# Minibinder design against a bacterial antibiotic biosynthesis monooxygenase

Target sequence: MLVNLVFVEVKPDKREEFRFATFANAAESRKESGIARFDVLEEKAEPFRFVLIEVFRDTEAEKKHKETAHYKKWRETVEPMMADDRKSVSCLSIDPPDPEW

Starting binder sequence: NRKPITQAEAEEHIAYFKANARGKKTILNLISSLEVIVDVGRQDMIHEAVDSLKRKVAELAAQ

Predicted complex (target, then binder):
Amino acid sequence: MLVNLVFVEVKPDKREEFRFATFANAAESRKESGIARFDVLEEKAEPFRFVLIEVFRDTEAEKKHKETAHYKKWRETVEPMMADDRKSVSCLSIDPPDPEW
Amino acid sequence: NRKPITQAEAEEHIAYFKANARGKKTILNLISSLEVIVDVGRQDMIHEAVDSLKRKVAELAAQ
């Protein structure tokens, strides 16, 4: 699996709006057959910092995700809410095996 | 435990928020998010989004 860890810091007064927009995008993303998981986390101590765990079956699935209307809407909606550029770490899964994701 | 919001009640809330958004992008974006949240059916998120929109619309009306 291709696993992206996405780190987002939002402006404190935009935290609530970011949570709702990102929840909505995650729900739509889970409908994509190429996405095994799409998790939304907030940092316990600093809840204006978020972690997204995006699990794609392959690189083509990631490309298709970025072409969706819900992804493009999310990007446009949340970009002004960010306090800094989002950061990501692109990973390949080792465990569990692909059918267990 | 708060009383669950039914689909019909959620649709009434959405109609109210749309009628009172006054073109504000922040409010329109929250309404779009609520529509998806209602479809998912997560009651905790529905309540939070409805509460947030009530506050935003009330703030707009006070300006």
């Amino acid at each position: 699996m291709l696993v992206n860890l996405v780190f987002v810091e939002v402006k404190p007064d935009k935290r609530e709006e970011f949570r709702f927009a990102t929840f909505a995008n995650a729900a739509e993303s889970r409908k994509e057959s190429g996405i095994a998981r799409f998790d939304v986390l907030e940092e316990k101590a600093e809840p204006f910092r978020f972690v997204l765990i995006e699990v794609f079956r392959d690189t083509e699935a990631e490309k298709k995700h970025k072409e969706t209307a819900h992804y493009k809407k999310w990007r446009e909606t949340v970009e002004p809410m960010m306090a800094d550029d989002r950061k990501s770490v692109s990973c390949l899964s080792i465990d569990p095996p692909d059918p267990e994701w | 435990n708060r009383k669950p919001i039914t689909q019909a009640e959620a649709e009434e809330h959405i109609a109210y928020f749309k009628a009172n958004a006054r073109g504000k992008k922040t409010i329109l974006n929250l309404i779009s998010s609520l529509e998806v949240i209602v479809d998912v059916g997560r009651q905790d998120m529905i309540h939070e989004a409805v509460d947030s929109l009530k506050r935003k619309v009330a703030e707009l009306a006070a300006q």

All structures and binding changes described here were computational predictions, not experimental observations.

## Along binder helix 2

With Val40 to Met, the binder's predicted engagement with the target held steady. Valine touched target Phe23, and the longer methionine kept that contact while also reaching target Ala27. Contacts elsewhere were both gained and lost, with no clear net benefit, so the starting design remained the running best.

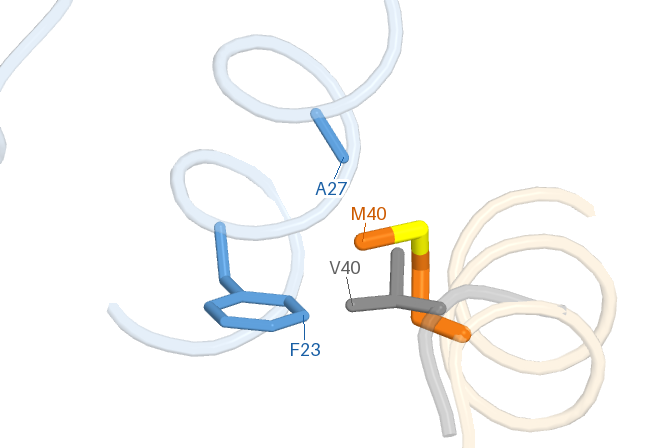
Val40 to Met beside target Phe23 and Ala27, with the old side chain gray, the new one orange and target residues blue. In every panel, a dashed line is a polar contact in that particular model; the text counts only contacts that most of the models share.

Predicted affinity after Thr26 to Glu stood above that of the running best. Threonine had only grazed target Lys14 and Glu17, whereas glutamate formed a salt bridge with Lys14 and rested against Glu17. The attraction to the lysine probably outweighed the cost of bringing two acidic groups together. Glu26 was carried forward.

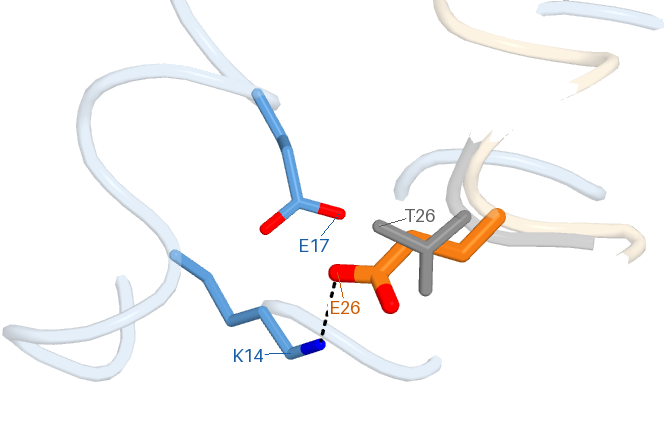
Thr26 to Glu with target Lys14 and Glu17.

The next candidate, Ser32 to Glu, was a computed improvement on the running best. Serine scarcely reached target Lys73, but the longer, negatively charged glutamate made a salt bridge with it. Nearby, binder Asn29 gained a contact with Lys73 and a hydrogen bond to target Glu76, and binder Lys25 met Glu76, while helix 3 lost some contacts. The new charge pair was the likeliest source of the gain, and Glu32 joined Glu26 in the running best.

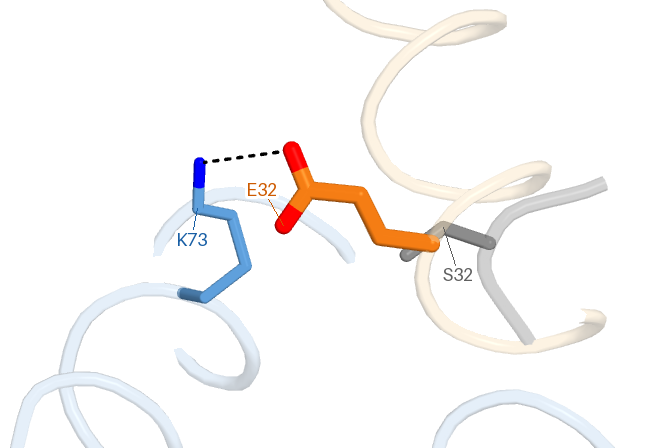
Ser32 to Glu with target Lys73.

Leu30 to Ala appeared to impair binding in the prediction. Leucine had lain against target Glu17, Phe20 and Thr77, and alanine's methyl group made no lasting contact with the target. Binder Lys25 and Asn29 also lost their contacts with Glu76. A sizeable nonpolar side chain seemed to be needed to fill this space, and Leu30 was retained.

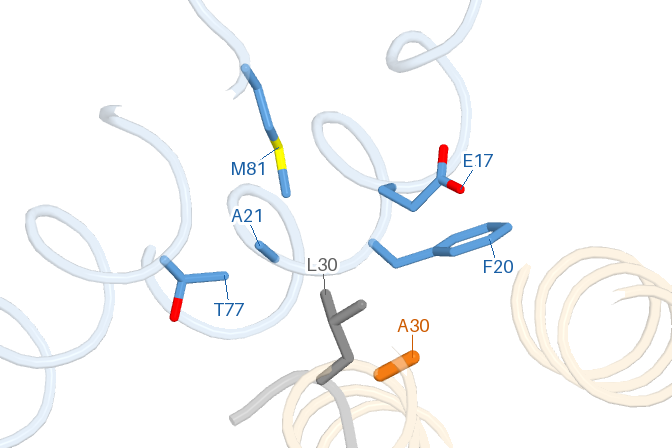
Leu30 to Ala among target Glu17, Phe20, Ala21, Thr77 and Met81.

## Binder helix 3 near target Glu16

The Arg55 to Lys candidate was predicted to engage the target about as well as the running best. Both side chains formed a salt bridge with target Glu16, which suggested that a positive charge on a long, flexible arm served here in either form. Arg55 stayed.

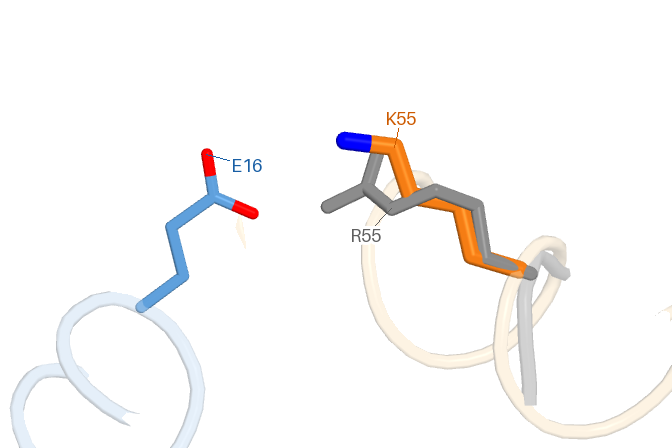
Arg55 to Lys with target Glu16.

Modelled affinity after Ser52 to Thr stood level with that of the running best. Serine sat against target Phe20, and threonine did the same. Its extra methyl group was accommodated but found no new partner, so the substitution was not adopted.

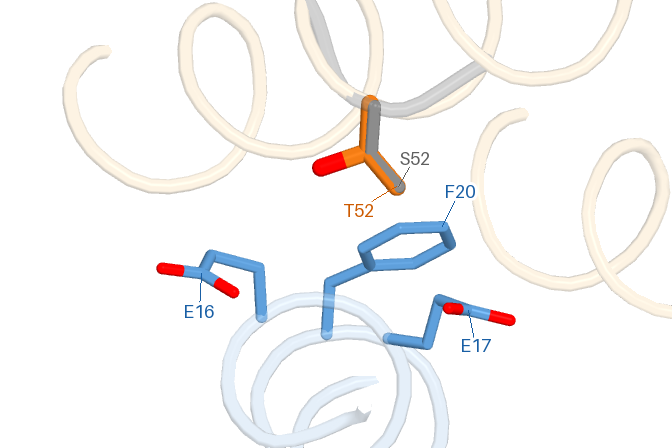
Ser52 to Thr near target Glu16, Glu17 and Phe20.

## Around target Thr77 and Phe20

Asn29 to Glu was a large predicted regression from the running best. Asparagine had touched target Lys73 and Thr77 and hydrogen-bonded to Glu76, while glutamate kept only the Thr77 contact. Binder Lys25, Leu30 and Val36 each lost a contact too. An amide can donate a hydrogen bond to a carboxylate, whereas another carboxylate tends to repel it, which probably made glutamate a poor neighbor for Glu76. Asn29 was kept.

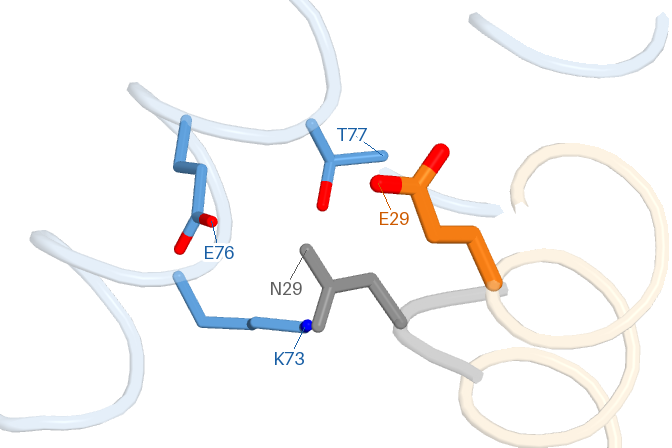
Asn29 to Glu with target Lys73, Glu76 and Thr77.

Ser33 to Phe was predicted to improve binding. Serine had touched only target Phe20, but the aromatic ring reached Phe20, Ala21, Ala24, Lys73, Trp74 and Thr77, spanning both helical stretches of the site. Binder Leu53 also came against Phe20, and Glu32 lay closer along Lys73, although a few other contacts were lost. The ring most likely filled a largely nonpolar hollow that serine had left open. Phe33 was carried forward with Glu26 and Glu32.

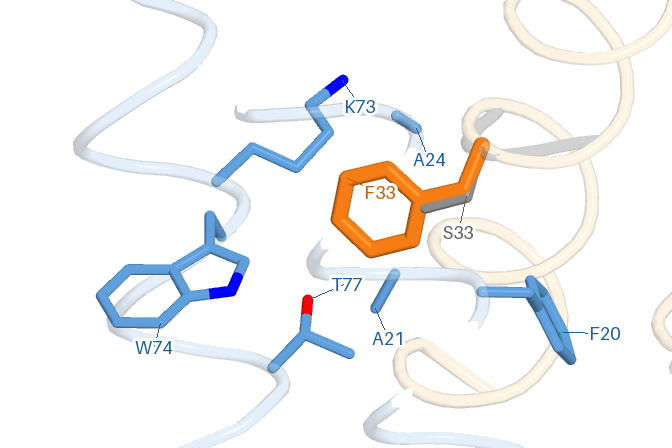
Ser33 to Phe among target Phe20, Ala21, Ala24, Lys73, Trp74 and Thr77.

With Leu53 to Pro, predicted engagement with the target fell sharply. Leucine had rested on target Phe20, but the proline candidate could not be placed on the target with confidence, so its contacts were unknown. Proline lacks the backbone amide hydrogen that a helix relies on, and it may have distorted helix 3, which also carried several other residues facing Phe20. Leu53 remained.

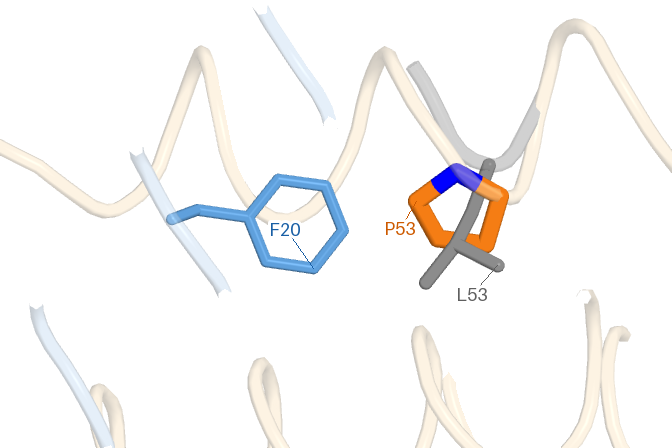
Leu53 to Pro beside target Phe20, with the variant laid onto the earlier design's pose.

## Charged side chains at the interface

Computed affinity after Glu48 to Lys stood below that of the running best. Glutamate in helix 3 had formed a salt bridge with target Arg19. Lysine still lay against that arginine but put one positive charge beside another, and the bridge between binder Arg55 and target Glu16 disappeared as well. Trading attraction for repulsion was the probable cause, and the substitution was dropped.

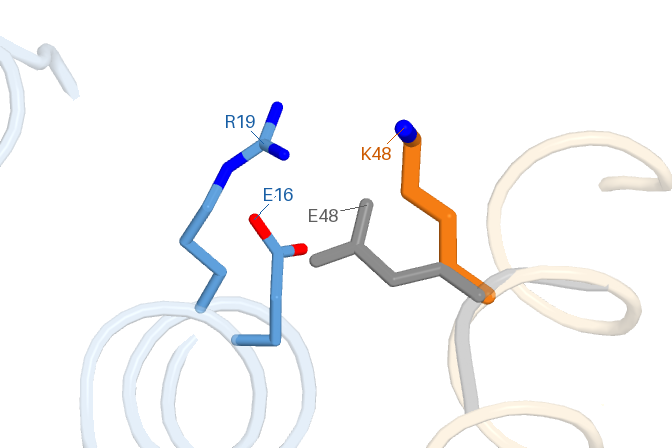
Glu48 to Lys with target Glu16 and Arg19.

Glu32 to Arg was a steep regression from the running best in the prediction. Arginine still touched target Lys73 but could not replace glutamate's salt bridge, and binder Glu48 now sat close to the like-charged target Glu16. Together with the earlier gain over serine, this suggested that position 32 benefited from negative charge and that length alone was not enough. Glu32 stayed.

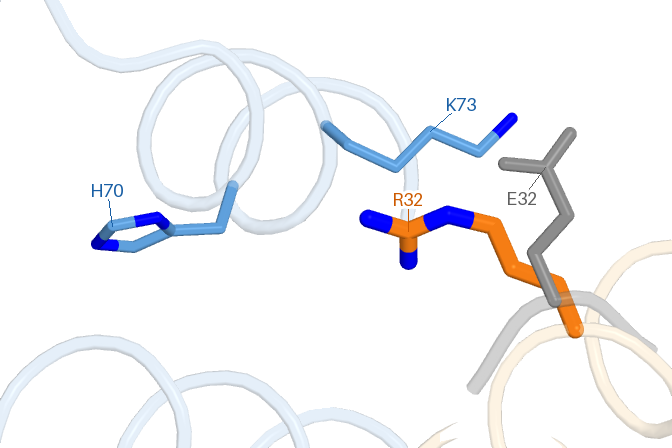
Glu32 to Arg near target His70 and Lys73.

Lys25 to His appeared to have little effect on modelled binding. The lysine's salt bridge with target Glu76 gave way to a hydrogen bond from histidine to the same residue. Either polar partner seemed adequate, so the running best kept Lys25.

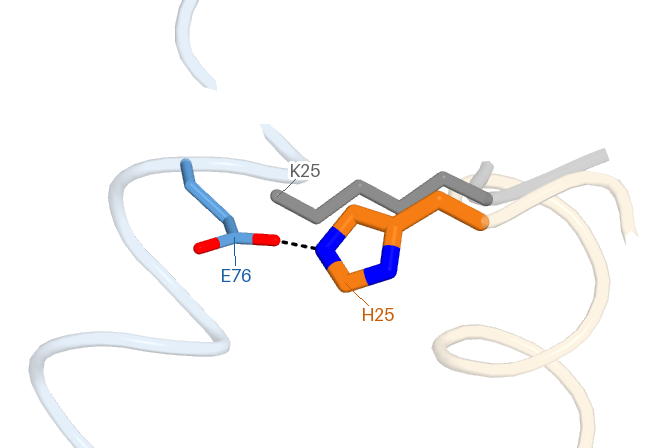
Lys25 to His with target Glu76.

## Helix 2 against the target helices

The Val40 to Leu candidate was predicted to engage the target far more weakly than the running best. Like methionine before it, leucine kept valine's contact with target Phe23 and added Ala27, so the contacts did not explain the drop. Its branched end may have been harder to fit than methionine's flexible chain, although methionine had been tried in the starting design and the two were not directly comparable. Val40 was retained.

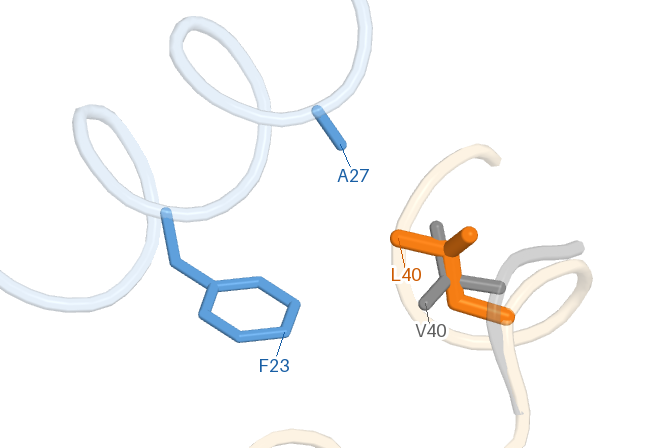
Val40 to Leu beside target Phe23 and Ala27.

Expected affinity after Asn29 to Thr stood far below that of the running best. Asparagine by now hydrogen-bonded to both target Glu76 and Thr77. Threonine still touched Lys73 and Thr77 but made neither bond, and binder Phe33 lost its contact with target Trp74. Since an acidic and a neutral replacement had both given up the bond to Glu76, the reach and hydrogen-bonding pattern of the amide probably mattered. Asn29 again stayed.

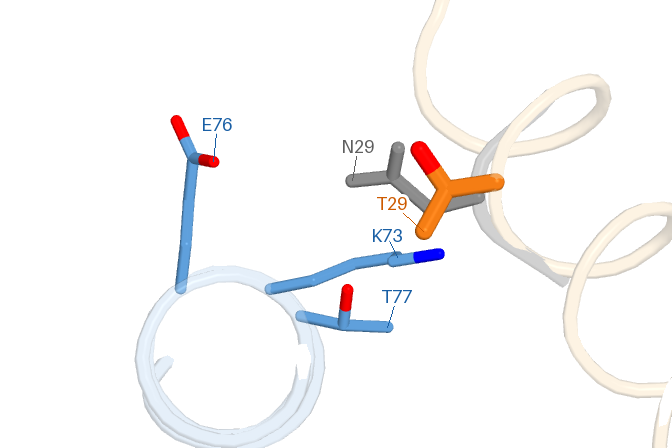
Asn29 to Thr with target Lys73, Glu76 and Thr77.

Phe33 to Val was a major computed regression from the running best. Valine kept target Phe20 and Ala21 but fell short of Ala24, Lys73, Trp74 and Thr77. Binder Asn29 also traded its hydrogen bonds to Glu76 and Thr77 for one to Lys73. Nonpolar character alone seemed insufficient, because valine, like the original serine, was too small to span the hollow. Phe33 was kept.

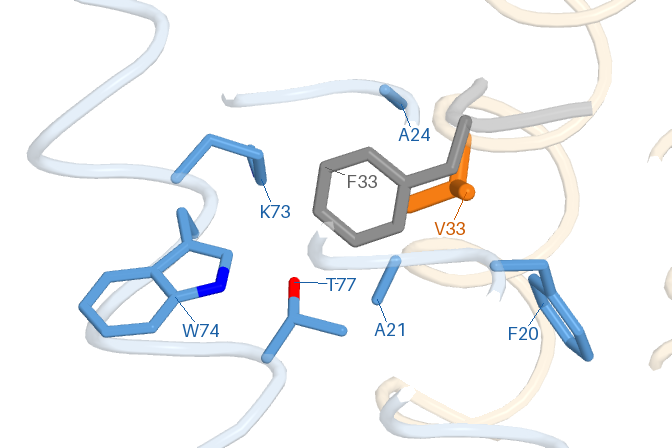
Phe33 to Val among target Phe20, Ala21, Ala24, Lys73, Trp74 and Thr77.

## Around target Phe23 and Ala24

Met45 to Phe was predicted to impair binding severely. Methionine in helix 3 had lain against target Phe20 and Phe23, and phenylalanine kept both while adding Arg19. Farther away, however, binder Glu26 lost its salt bridge with Lys14, and Asn29 and Leu30 each lost a contact, although Lys25 and Leu30 gained others. The rigid ring may have shifted the binder's seating on the target, and it was not adopted.

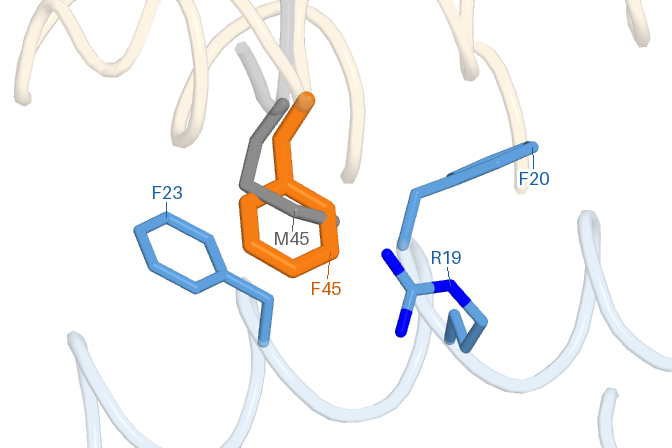
Met45 to Phe with target Arg19, Phe20 and Phe23.

With Met45 to Gln, modelled engagement with the target faded greatly. Glutamine, similar in length but polar, touched Phe23 and no longer Phe20, and binder Val40 and Arg42 both lost contact with Phe23. Taken with the phenylalanine result, this suggested that the two target rings suited a side chain that was both nonpolar and flexible. Met45 remained.

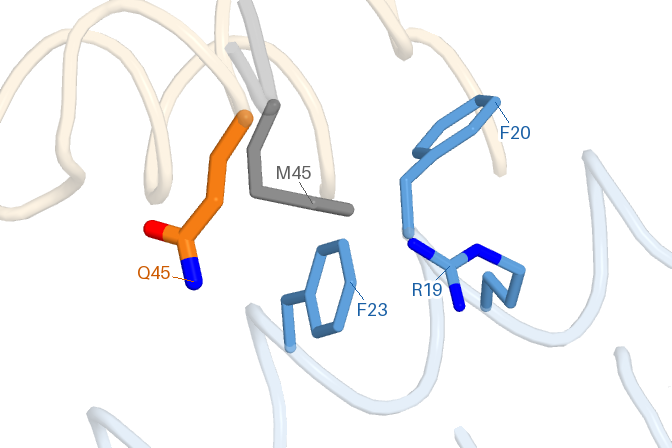
Met45 to Gln with target Arg19, Phe20 and Phe23.

Predicted affinity after Arg42 to Asn stood far below that of the running best. From the loop between helices 2 and 3, both side chains touched target Phe23, and the only other difference was a new contact between binder Met45 and target Arg19. The contacts therefore left the loss unexplained. Arginine's long chain and flat, charged tip can interact well with an aromatic ring, which was one possible reason. Arg42 stayed.

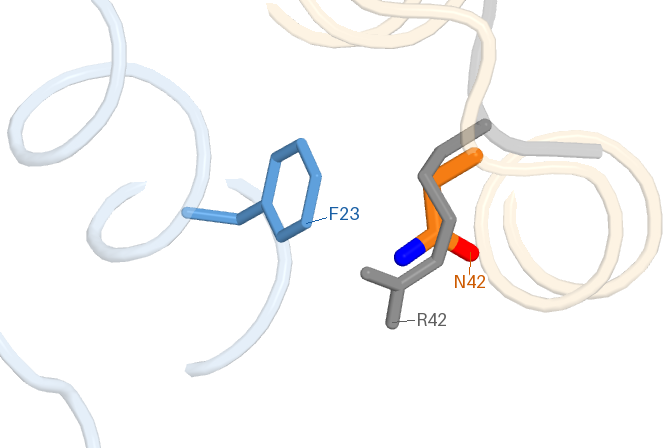
Arg42 to Asn with target Phe23.

Val36 to Thr brought no clear change from the running best in the prediction. Threonine has nearly the shape of valine and kept its contacts with target Ala24 and Glu28, although binder Leu53 slipped off Phe20. The position seemed to tolerate a hydroxyl group without profiting from it, and Val36 was left in place.

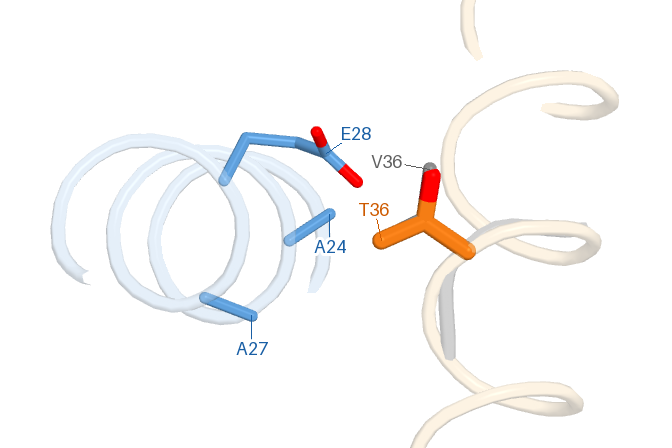
Val36 to Thr near target Ala24, Ala27 and Glu28.

## What the predictions favored

The best design overall carried Thr26 to Glu, Ser32 to Glu and Ser33 to Phe. It was predicted to bind far better than the starting design, and its interface was modelled with confidence.

Final binder sequence: NRKPITQAEAEEHIAYFKANARGKKEILNLIEFLEVIVDVGRQDMIHEAVDSLKRKVAELAAQ

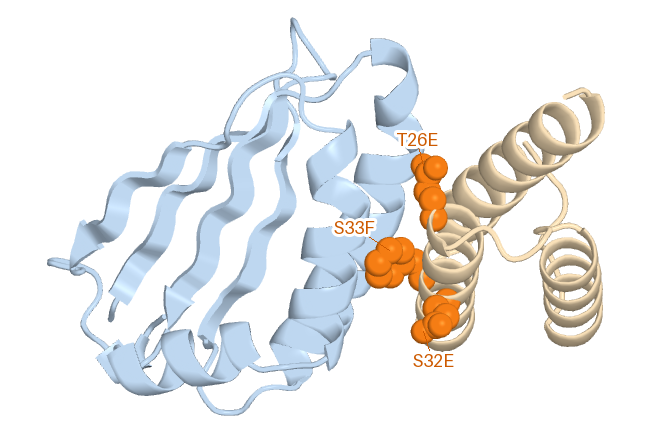
The whole final complex, with the target pale blue, the binder pale orange and the side chains that differ from the start as orange spheres.

The predictions favored a nonpolar center built around target Phe20 and Phe23. On the binder, this meant a large aromatic ring at position 33 reaching across to target Trp74 and Thr77, a leucine-sized side chain at 30 and a flexible methionine at 45. Valine at 40 and arginine at 42 were worth preserving beside Phe23. Binder Ile37 and Ala49 also lined this surface but were never varied.

Around that center, the predictions favored complementary polar groups: acidic side chains at binder positions 26, 32 and 48 facing target Lys14, Lys73 and Arg19, and asparagine at 29 hydrogen-bonding to target Glu76 and Thr77. There was more latitude at 55, where arginine or lysine paired with target Glu16, and at 25, where lysine or histidine met Glu76. Positions 36 and 52 both accepted threonine.

The changes to avoid, by these predictions, were positive charges at 32 or 48, small side chains at 30 or 33, glutamate or threonine at 29, and proline within helix 3 at 53. The same went for leucine at 40, asparagine at 42, and a rigid ring or polar amide at 45, even where the new side chain touched more of the target.